User: A loop valine on the target, a fasciclin domain-containing protein, meets a minibinder through both its side chain and its backbone. How is the interface arranged around it?

Target: MKRVNLLGKLLITSIIFSVGFTSLSAQCSHSSKTAHHHKYETNKADIVDLAVSDGQLSTLVAALKAADLTEVLDGQGPFTVFAPTDAAFAALPEGTIDELLKPENKDKLVKILTYHVIPGRVESTDLKDGQTVASVEGSNIMVETNSKVVKINDALVVKADQRATNGVIHFIDRVIIPPNI

Starting binder: SAMKMFLLNMARFLLGMIDEAIANGDEEMLERAEKMYDRLARLYDKNPEERSEELDKLFAKIKKKLKKAKAKSQ

Modelled complex:
């Protein structure tokens, strides 16, 4: 059974022979995973899924879990999330996020996180200079924009219009703080 | 509390979404609203300290509108 020449094997390998239920040679996952299945459409990569998979939003994901908000944001939306990057959280005073993650600070954590969420789908081109937008927290966010830059409160949008099945994520470079916190 | 405000604002958003779906005959939006209601209701149940008469009325109103809309589609 020589591997007859590998090229024929290319055609068949990955999926094929299903020779046994013991799973197979090690490289199956290698080729067919993206070929015929567009996971972007069929697996409902929602806002939370994108935040988990991106790798720059790990602190936000941990905070959303601590606040018990992931299941709702996993819903159908539409939502717009101004998502602070891990670098944005790191720019907070040392120890701030660790304090917010304590159970006794859950109410404050929820207030901050929901301030980053807007009901509805808002793309960067929908934002006008001088506009205010109401967050799900209830307080307004101020938009400043020109031909090159979108700023919400004092945070810059560094990566806009990351589309999910249930909304849009915009990456921001600072955590925005609601009034009266 | 911030969780109570979140629940209130989300319930109000959901109610508006349902009203729009009904007015436009948008069955897909109505189905999305139903799924969002289920998730929001589970969050409400997990937070009994946030219960209020206002939230109870909002959730009951949403459930009633969804039930009425589904009865028409059957």
């Amino acid at each position: 059974m020589k591997r007859v020449n590998l090229l024929g094997k290319l055609l068949i390998t990955s999926i094929i022979f299903s020779v046994g239920f013991t799973s197979l040679s090690a490289q199956c996952s290698h080729s067919s995973k993206t070929a015929h299945h567009h996971k972007y459409e069929t697996n409902k990569a929602d806002i939370v899924d994108l935040a988990v998979s991106d790798g720059q939003l790990s602190t936000l994901v941990a905070a959303l879990k601590a606040a018990d908000l992931t299941e709702v944001l996993d819903g159908q939306g539409p939502f717009t999330v101004f998502a602070p990057t891990d670098a944005a959280f790191a720019a907070l005073p040392e120890g701030t996020i660790d304090e917010l993650l304590k159970p006794e600070n859950k109410d404050k954590l929820v207030k901050i996180l929901t301030y980053h969420v807007i009901p509805g789908r808002v793309e960067s081109t929908d934002l006008k200079d001088g506009q205010t937008v109401a967050s799900v927290e209830g307080s307004n966010i101020m938009v400043e924009t020109n031909s090159k830059v979108v700023k919400i409160n004092d945070a810059l949008v560094v990566k806009a219009d990351q589309r999910a099945t249930n909304g849009v994520i915009h990456f921001i470079d600072r955590v925005i703080i609601p009034p009266n916190i | 509390s911030a969780m109570k405000m979140f629940l209130l604002n989300m319930a109000r958003f959901l109610l508006g979404m349902i009203d729009e779906a009904i007015a436009n005959g948008d069955e897909e939006m109505l189905e999305r609203a139903e799924k969002m209601y289920d998730r929001l209701a589970r969050l409400y149940d997990k937070n009994p300290e946030e219960r209020s008469e206002e939230l109870d009325k909002l959730f009951a109103k949403i459930k009633k509108k969804l039930k009425k809309a589904k009865a028409k589609s059957q």

Reply: That is target Val136. The binder's first helix rests Phe6 and Met10 against it, while Asn9 hydrogen-bonds to its backbone. The second helix covers target Val72 and offers positive charges to target Asp68, Glu71 and Asp74. None of these binders has been made or assayed; structures and outcomes alike are computed.

User: Should leucine in place of both Phe6 and Arg32 count as a gain in binding?

Reply: No, a large loss is predicted, with no reliable pose. Binder Phe6 normally covers target Leu69, Val72, Thr114 and Val136, and Arg32 lies against target Gln76. Leucine may fit the ring's largely nonpolar patch poorly, but either swap could be responsible.

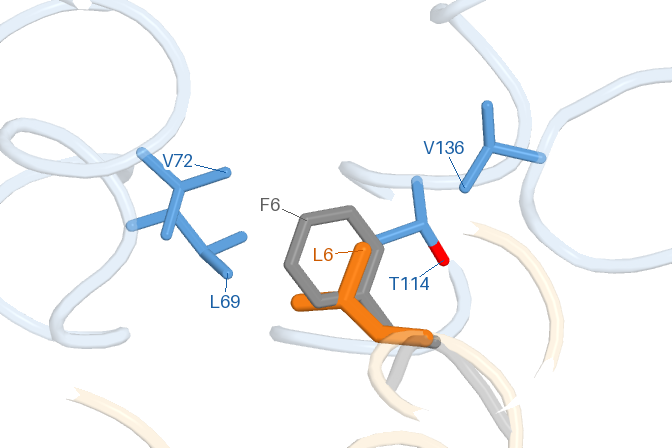
Leucine in place of Phe6, overlaid on the earlier pose, with the old side chain gray, the new orange, and target Leu69, Val72, Thr114 and Val136 blue. The close-ups each come from a single predicted structure, whose polar contacts are dashed; a bond that most other predictions lack is treated as absent in the text.

User: Does tyrosine in place of Phe13, with aspartate in place of Glu31, improve recognition?

Reply: Yes, predicted recognition improves, making this the running best. Tyrosine keeps the contact with target Pro119, and position 31 has no steady partner. Binder Asn9 gains a hydrogen bond to the backbone of target Glu137, which may contribute.

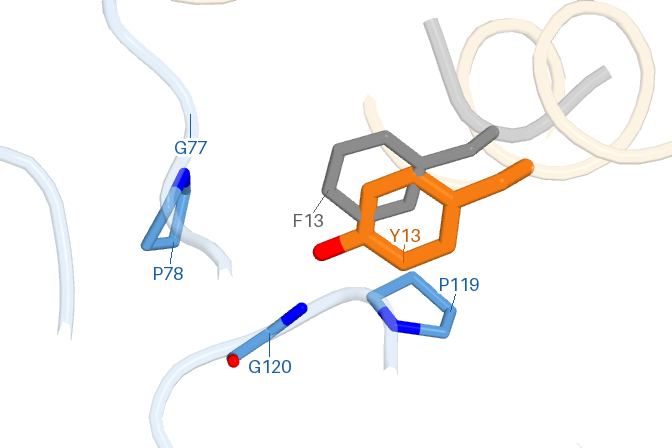
Tyrosine in place of Phe13, near target Pro78 and Pro119.

User: With arginine in place of both Met3 and Tyr37, is the binder stronger or weaker?

Reply: Much weaker, by prediction, and it cannot be placed with confidence. Binder Met3 grazes target Ala67, Leu69, Asp107 and Val110, while Tyr37 has no steady contact. A charge may be unwelcome on that mostly nonpolar surface.

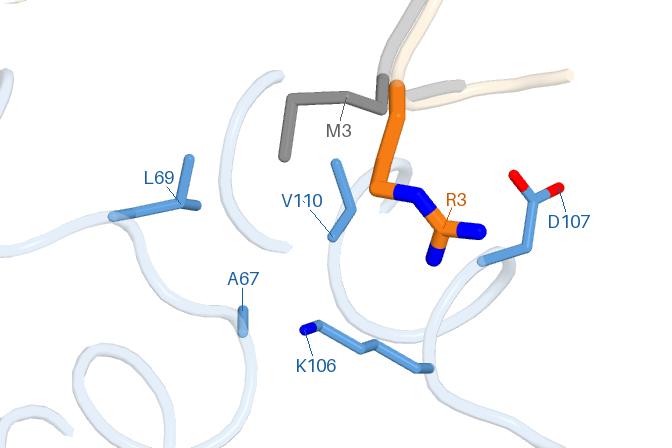
Arginine in place of Met3, near target Ala67, Leu69 and Val110.

User: What is expected from arginine in place of Met5 and serine in place of Glu34?

Reply: Binding is likely comparable, so neither swap is kept. Methionine only brushes target Val136 and Glu137, whereas arginine forms a salt bridge with Glu137 and hydrogen-bonds to its backbone. Position 34 stays unengaged, and the pose shifts. The cost of shedding water may offset the new polar contacts.

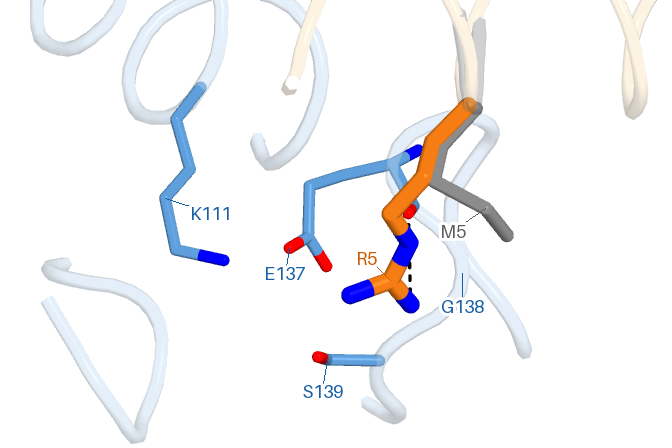
Arginine in place of Met5, overlaid in the new pose near target Lys111 and Glu137.

User: True or false: leucine in place of Met5, with lysine in place of Arg39, would outperform the running best.

Reply: False, it is predicted to underperform. Position 5 remains marginal. Lysine makes a salt bridge with target Asp74 but lacks arginine's hydrogen bond to the backbone of target Glu71, and binder Asn9 loses its bond to target Glu137. Those backbone bonds may be worth more than the charge pair.

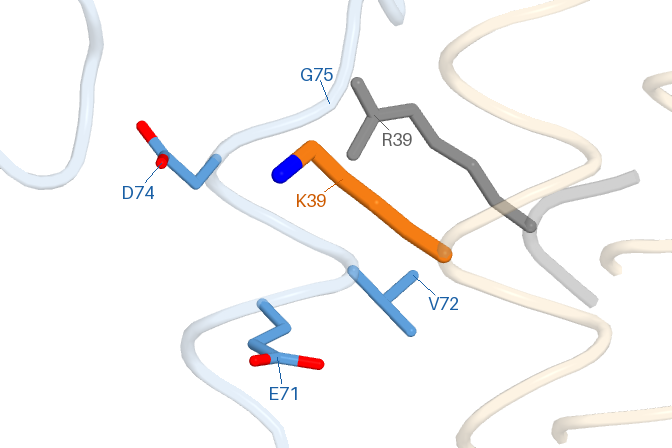
Lysine in place of Arg39, near target Glu71 and Asp74.

User: Is isoleucine in place of Phe6, with methionine in place of Lys46, a gain-of-binding candidate?

Reply: No, modelled binding falls sharply, leaving no trustworthy pose. The binder gives up both its ring beside target Val136 and a salt bridge to target Glu71, and their costs cannot be separated.

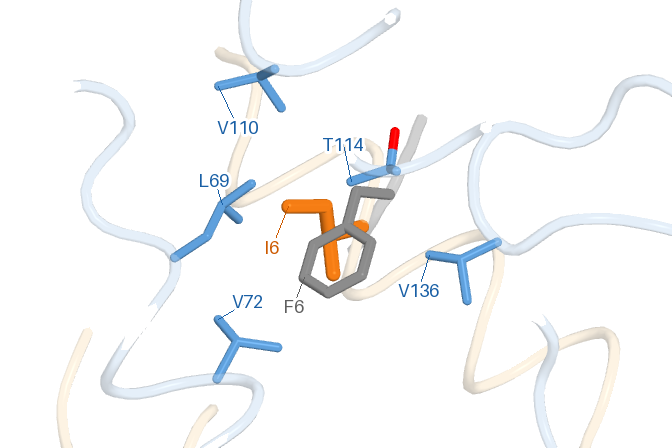
Isoleucine in place of Phe6, near target Leu69, Val72 and Val136.

User: Does recognition improve with isoleucine in place of Asn9 and tyrosine in place of Leu43?

Reply: No, predicted recognition worsens greatly, and the placement is uncertain. Isoleucine's side chain cannot reproduce asparagine's hydrogen bonds to the target backbone at Val136 and Glu137. Tyrosine may also crowd target Val72, where leucine sits.

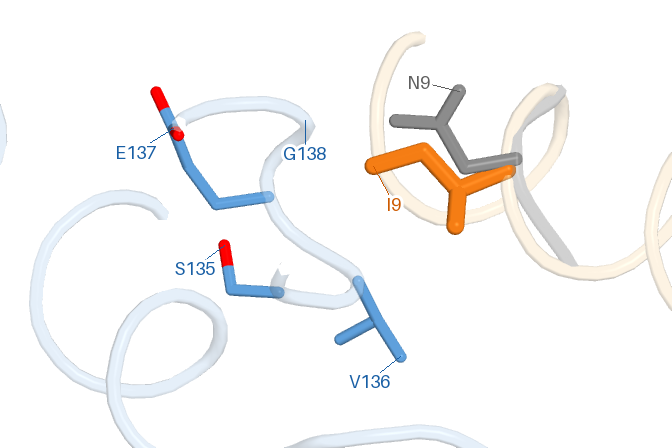
Isoleucine in place of Asn9, overlaid on the earlier pose near target Val136 and Glu137.

User: Would methionine in place of Tyr13 and aspartate in place of Glu49 give a stronger or weaker binder?

Reply: Weaker, as computed. Methionine still reaches target Pro119, and position 49 has no steady partner, but binder Met36 loses touch with target Gly77. That small change does not clearly explain the result.

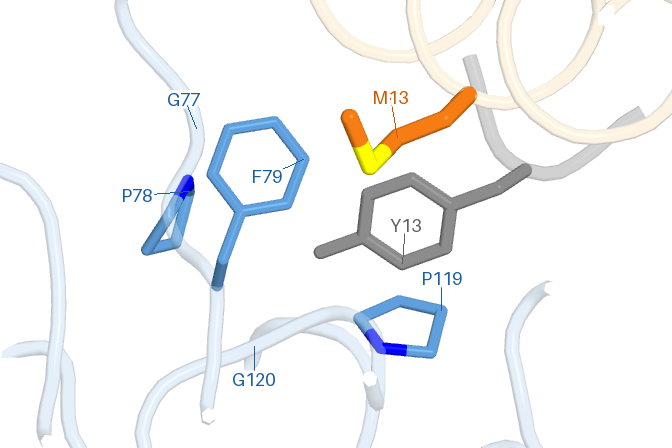
Methionine in place of Tyr13, near target Gly77 and Pro119.

User: Report the expected outcome of asparagine in place of Ala2, glutamate in place of Met3 and tryptophan in place of Phe6.

Reply: Binding is expected to be severely impaired, with no dependable pose. Binder Ala2 nestles against target Asp107, Val110 and Lys111, its backbone hydrogen-bonding to Asp107. Extra bulk at positions 2 or 6, or charge at 3, could each disrupt the fit.

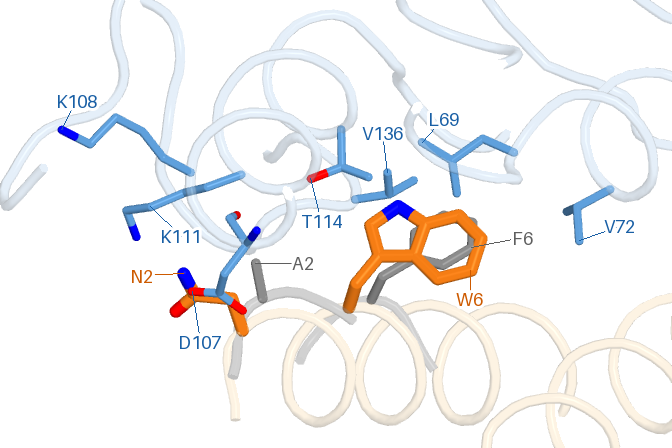
Tryptophan in place of Phe6 and asparagine in place of Ala2, overlaid on the earlier pose near target Asp107 and Val136.

User: True or false: leucine in place of Ala11, with alanine in place of Lys57, would beat the running best.

Reply: True, it is predicted to bind better, and both swaps carry forward. Neither position steadily touches the target, though binder Met36 moves from target Gly77 to Gly75. The contacts offer little explanation; altered packing within the binder is one possibility.

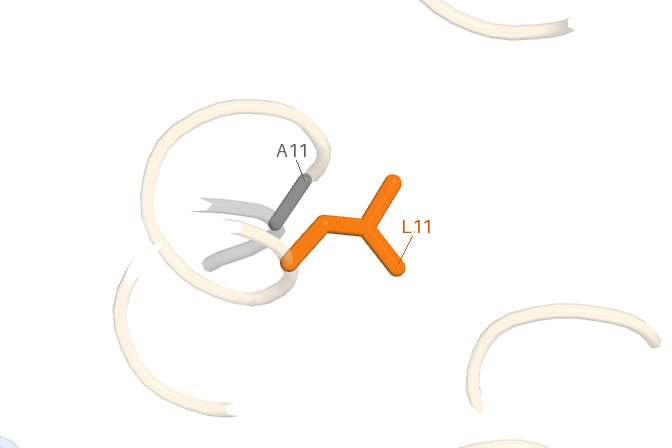
Leucine in place of Ala11, with no target residue close enough to draw.

User: Do arginine in place of Ala2, glutamine in place of Asn9 and tryptophan in place of Leu40 bring a gain in binding?

Reply: No, the predicted loss is large, and no convincing pose emerges. Each swap enlarges a residue already touching the target, at Asp107, Val136 and Val72 respectively, so crowding is plausible.

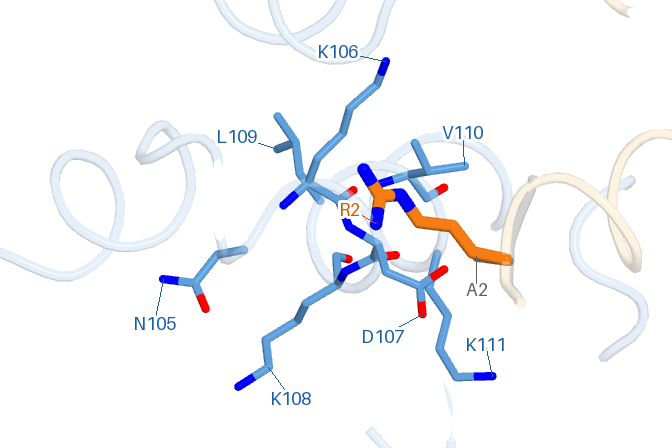
Arginine in place of Ala2, overlaid on the earlier pose near target Asp107, Val110 and Lys111.

User: Is recognition better with arginine in place of Met3, leucine in place of Met5 and alanine in place of Leu43?

Reply: No, computed recognition is far worse, with the pose unresolved. Both methionines make only light contact, but arginine again brings charge to a mostly nonpolar spot. Alanine is probably too short to keep leucine's contacts with target Asp68 and Val72.

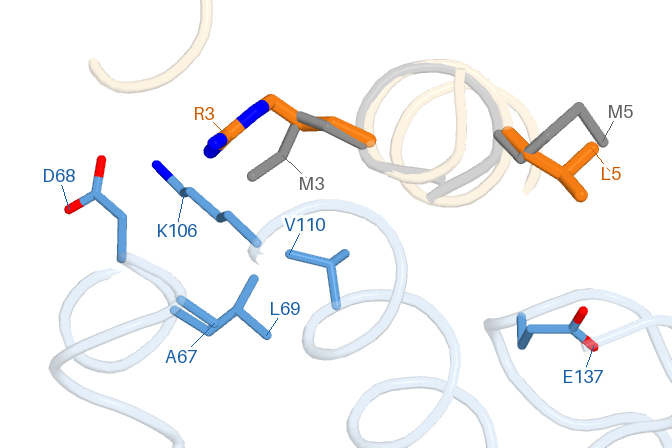
Arginine in place of Met3 and leucine in place of Met5, overlaid on the earlier pose near target Leu69 and Glu137.

User: Stronger or weaker with leucine in place of Phe6 and isoleucine in place of Leu40?

Reply: Much weaker in the prediction, without a reliable placement. Both original residues touch target Val72, and both replacements remain hydrophobic, suggesting that this patch demands a particular shape too.

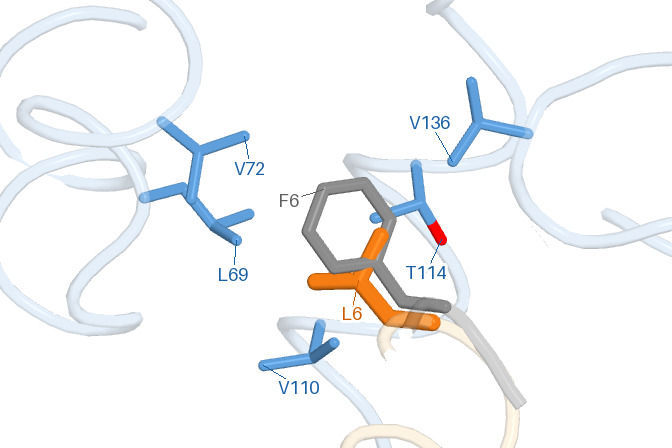
Leucine in place of Phe6, near target Val72, Thr114 and Val136.

User: What is expected from arginine in place of Ser1 and tryptophan in place of Met3?

Reply: Predicted binding is badly impaired, and the pose is in doubt. Binder Ser1 only skims target Asp107, and Met3 touches lightly nearby. Light contact need not mean there is room for something larger.

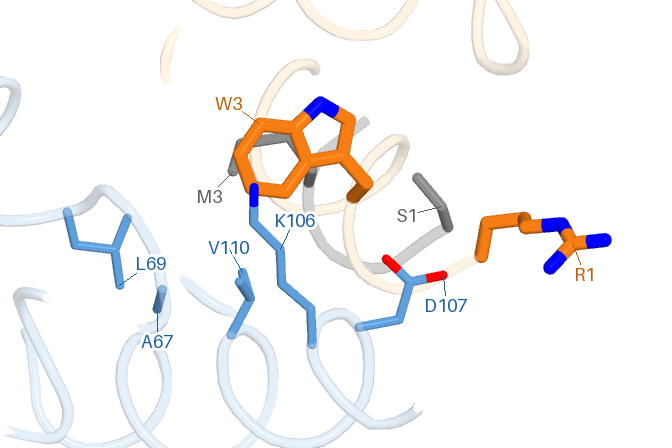
Tryptophan in place of Met3 and arginine in place of Ser1, near target Asp107 and Val110.

User: True or false: asparagine in place of Tyr13, with histidine in place of Asn47, would outperform the running best.

Reply: True, according to the prediction, and both are kept. Position 13 still meets target Pro119. Where binder Asn47 barely reaches target Asp68 and Lys106, histidine hydrogen-bonds to both and rests against Asp68. That plausibly explains the gain, though neither swap is isolated.

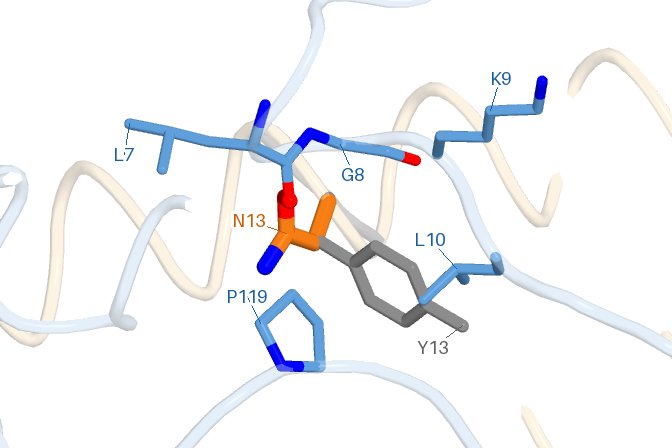
Asparagine in place of Tyr13, overlaid in the new pose near target Pro119.

User: Should asparagine in place of Leu14, serine in place of Glu34 and arginine in place of Tyr37 count as a gain?

Reply: Yes, this candidate gains modelled binding and becomes the running best. The pose shifts, but none of these positions steadily touches the target before or after, so contacts do not explain it. Since Arg37 is tolerated here, Arg3 looks the likelier culprit in their earlier pairing.

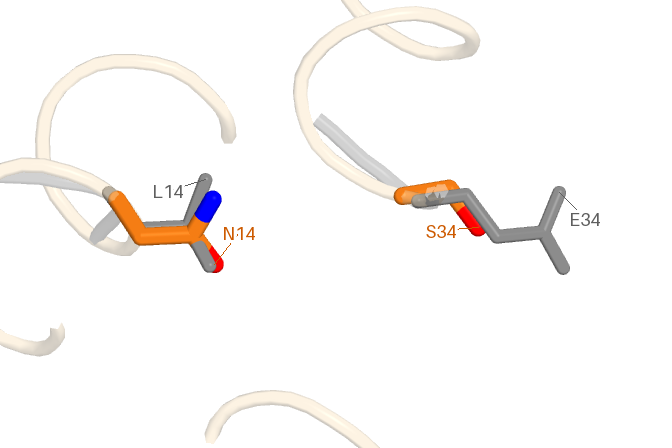
Asparagine in place of Leu14 and serine in place of Glu34, overlaid in the new pose with no target residue close enough to draw.

User: Does tryptophan in place of Met3, with leucine in place of Met17, improve recognition?

Reply: No, predicted recognition worsens greatly. Tryptophan presses on target Val110 but gives up methionine's light contacts with target Ala67, Leu69 and Asp107. Position 17 still grazes target Gly77, so a poor fit at position 3 seems the likelier cause.

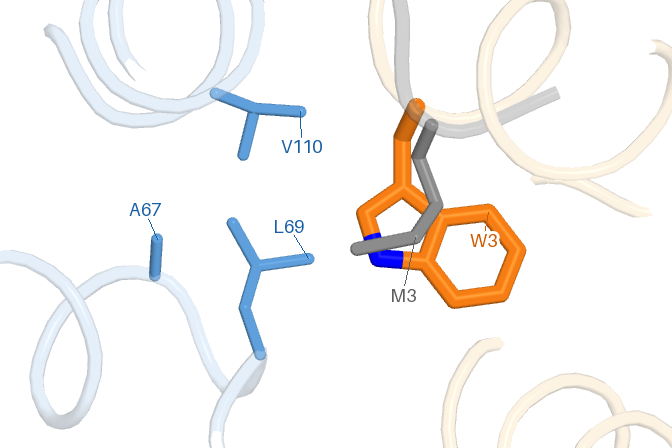
Tryptophan in place of Met3, near target Ala67, Leu69 and Val110.

User: Which design is best overall?

Reply: The predictions favor this one: SAMKMFLLNMLRNNLGMIDEAIANGDEEMLDRASKMRDRLARLYDKHPEERSEELDALFAKIKKKLKKAKAKSQ

It carries Leu11, Asn13, Asn14, Asp31, Ser34, Arg37, His47 and Ala57. Its interface is confidently modelled, and its predicted binding is far better than the starting binder's.

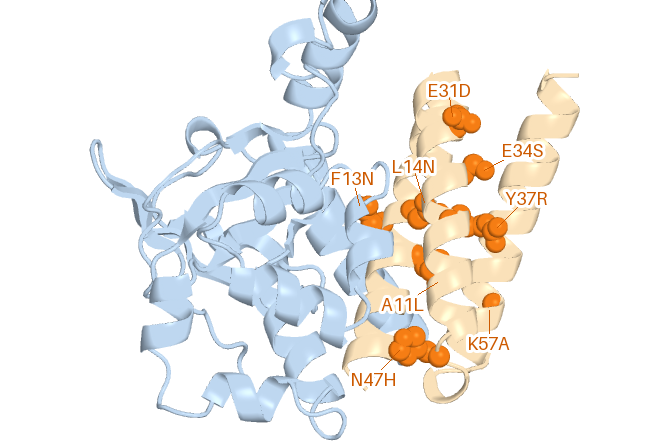
The final complex, with the target pale blue, the binder pale orange and side chains differing from the start as orange spheres.

User: What does this target want from a binder?

Reply: The predictions favor a closely fitted nonpolar center: small Ala2 against target Asp107 and Val110, flexible Met3 beside it, Phe6 on the patch around target Val136, Met10 and Met36 on target Phe79, and Leu40 and Leu43 on target Val72.

Around that center, they favor binder Asn9 and Arg39 hydrogen-bonding to the target backbone, Arg42 and Lys46 pairing with target Glu71, and His47 meeting target Asp68. Position 13 need not be aromatic.

They disfavor candidates that replace Phe6, put bulk or charge at position 3, or reshape positions 2, 9, 40 or 43, although grouped swaps leave individual blame uncertain. The predicted gains come from keeping the center intact while changing its rim and positions away from the interface.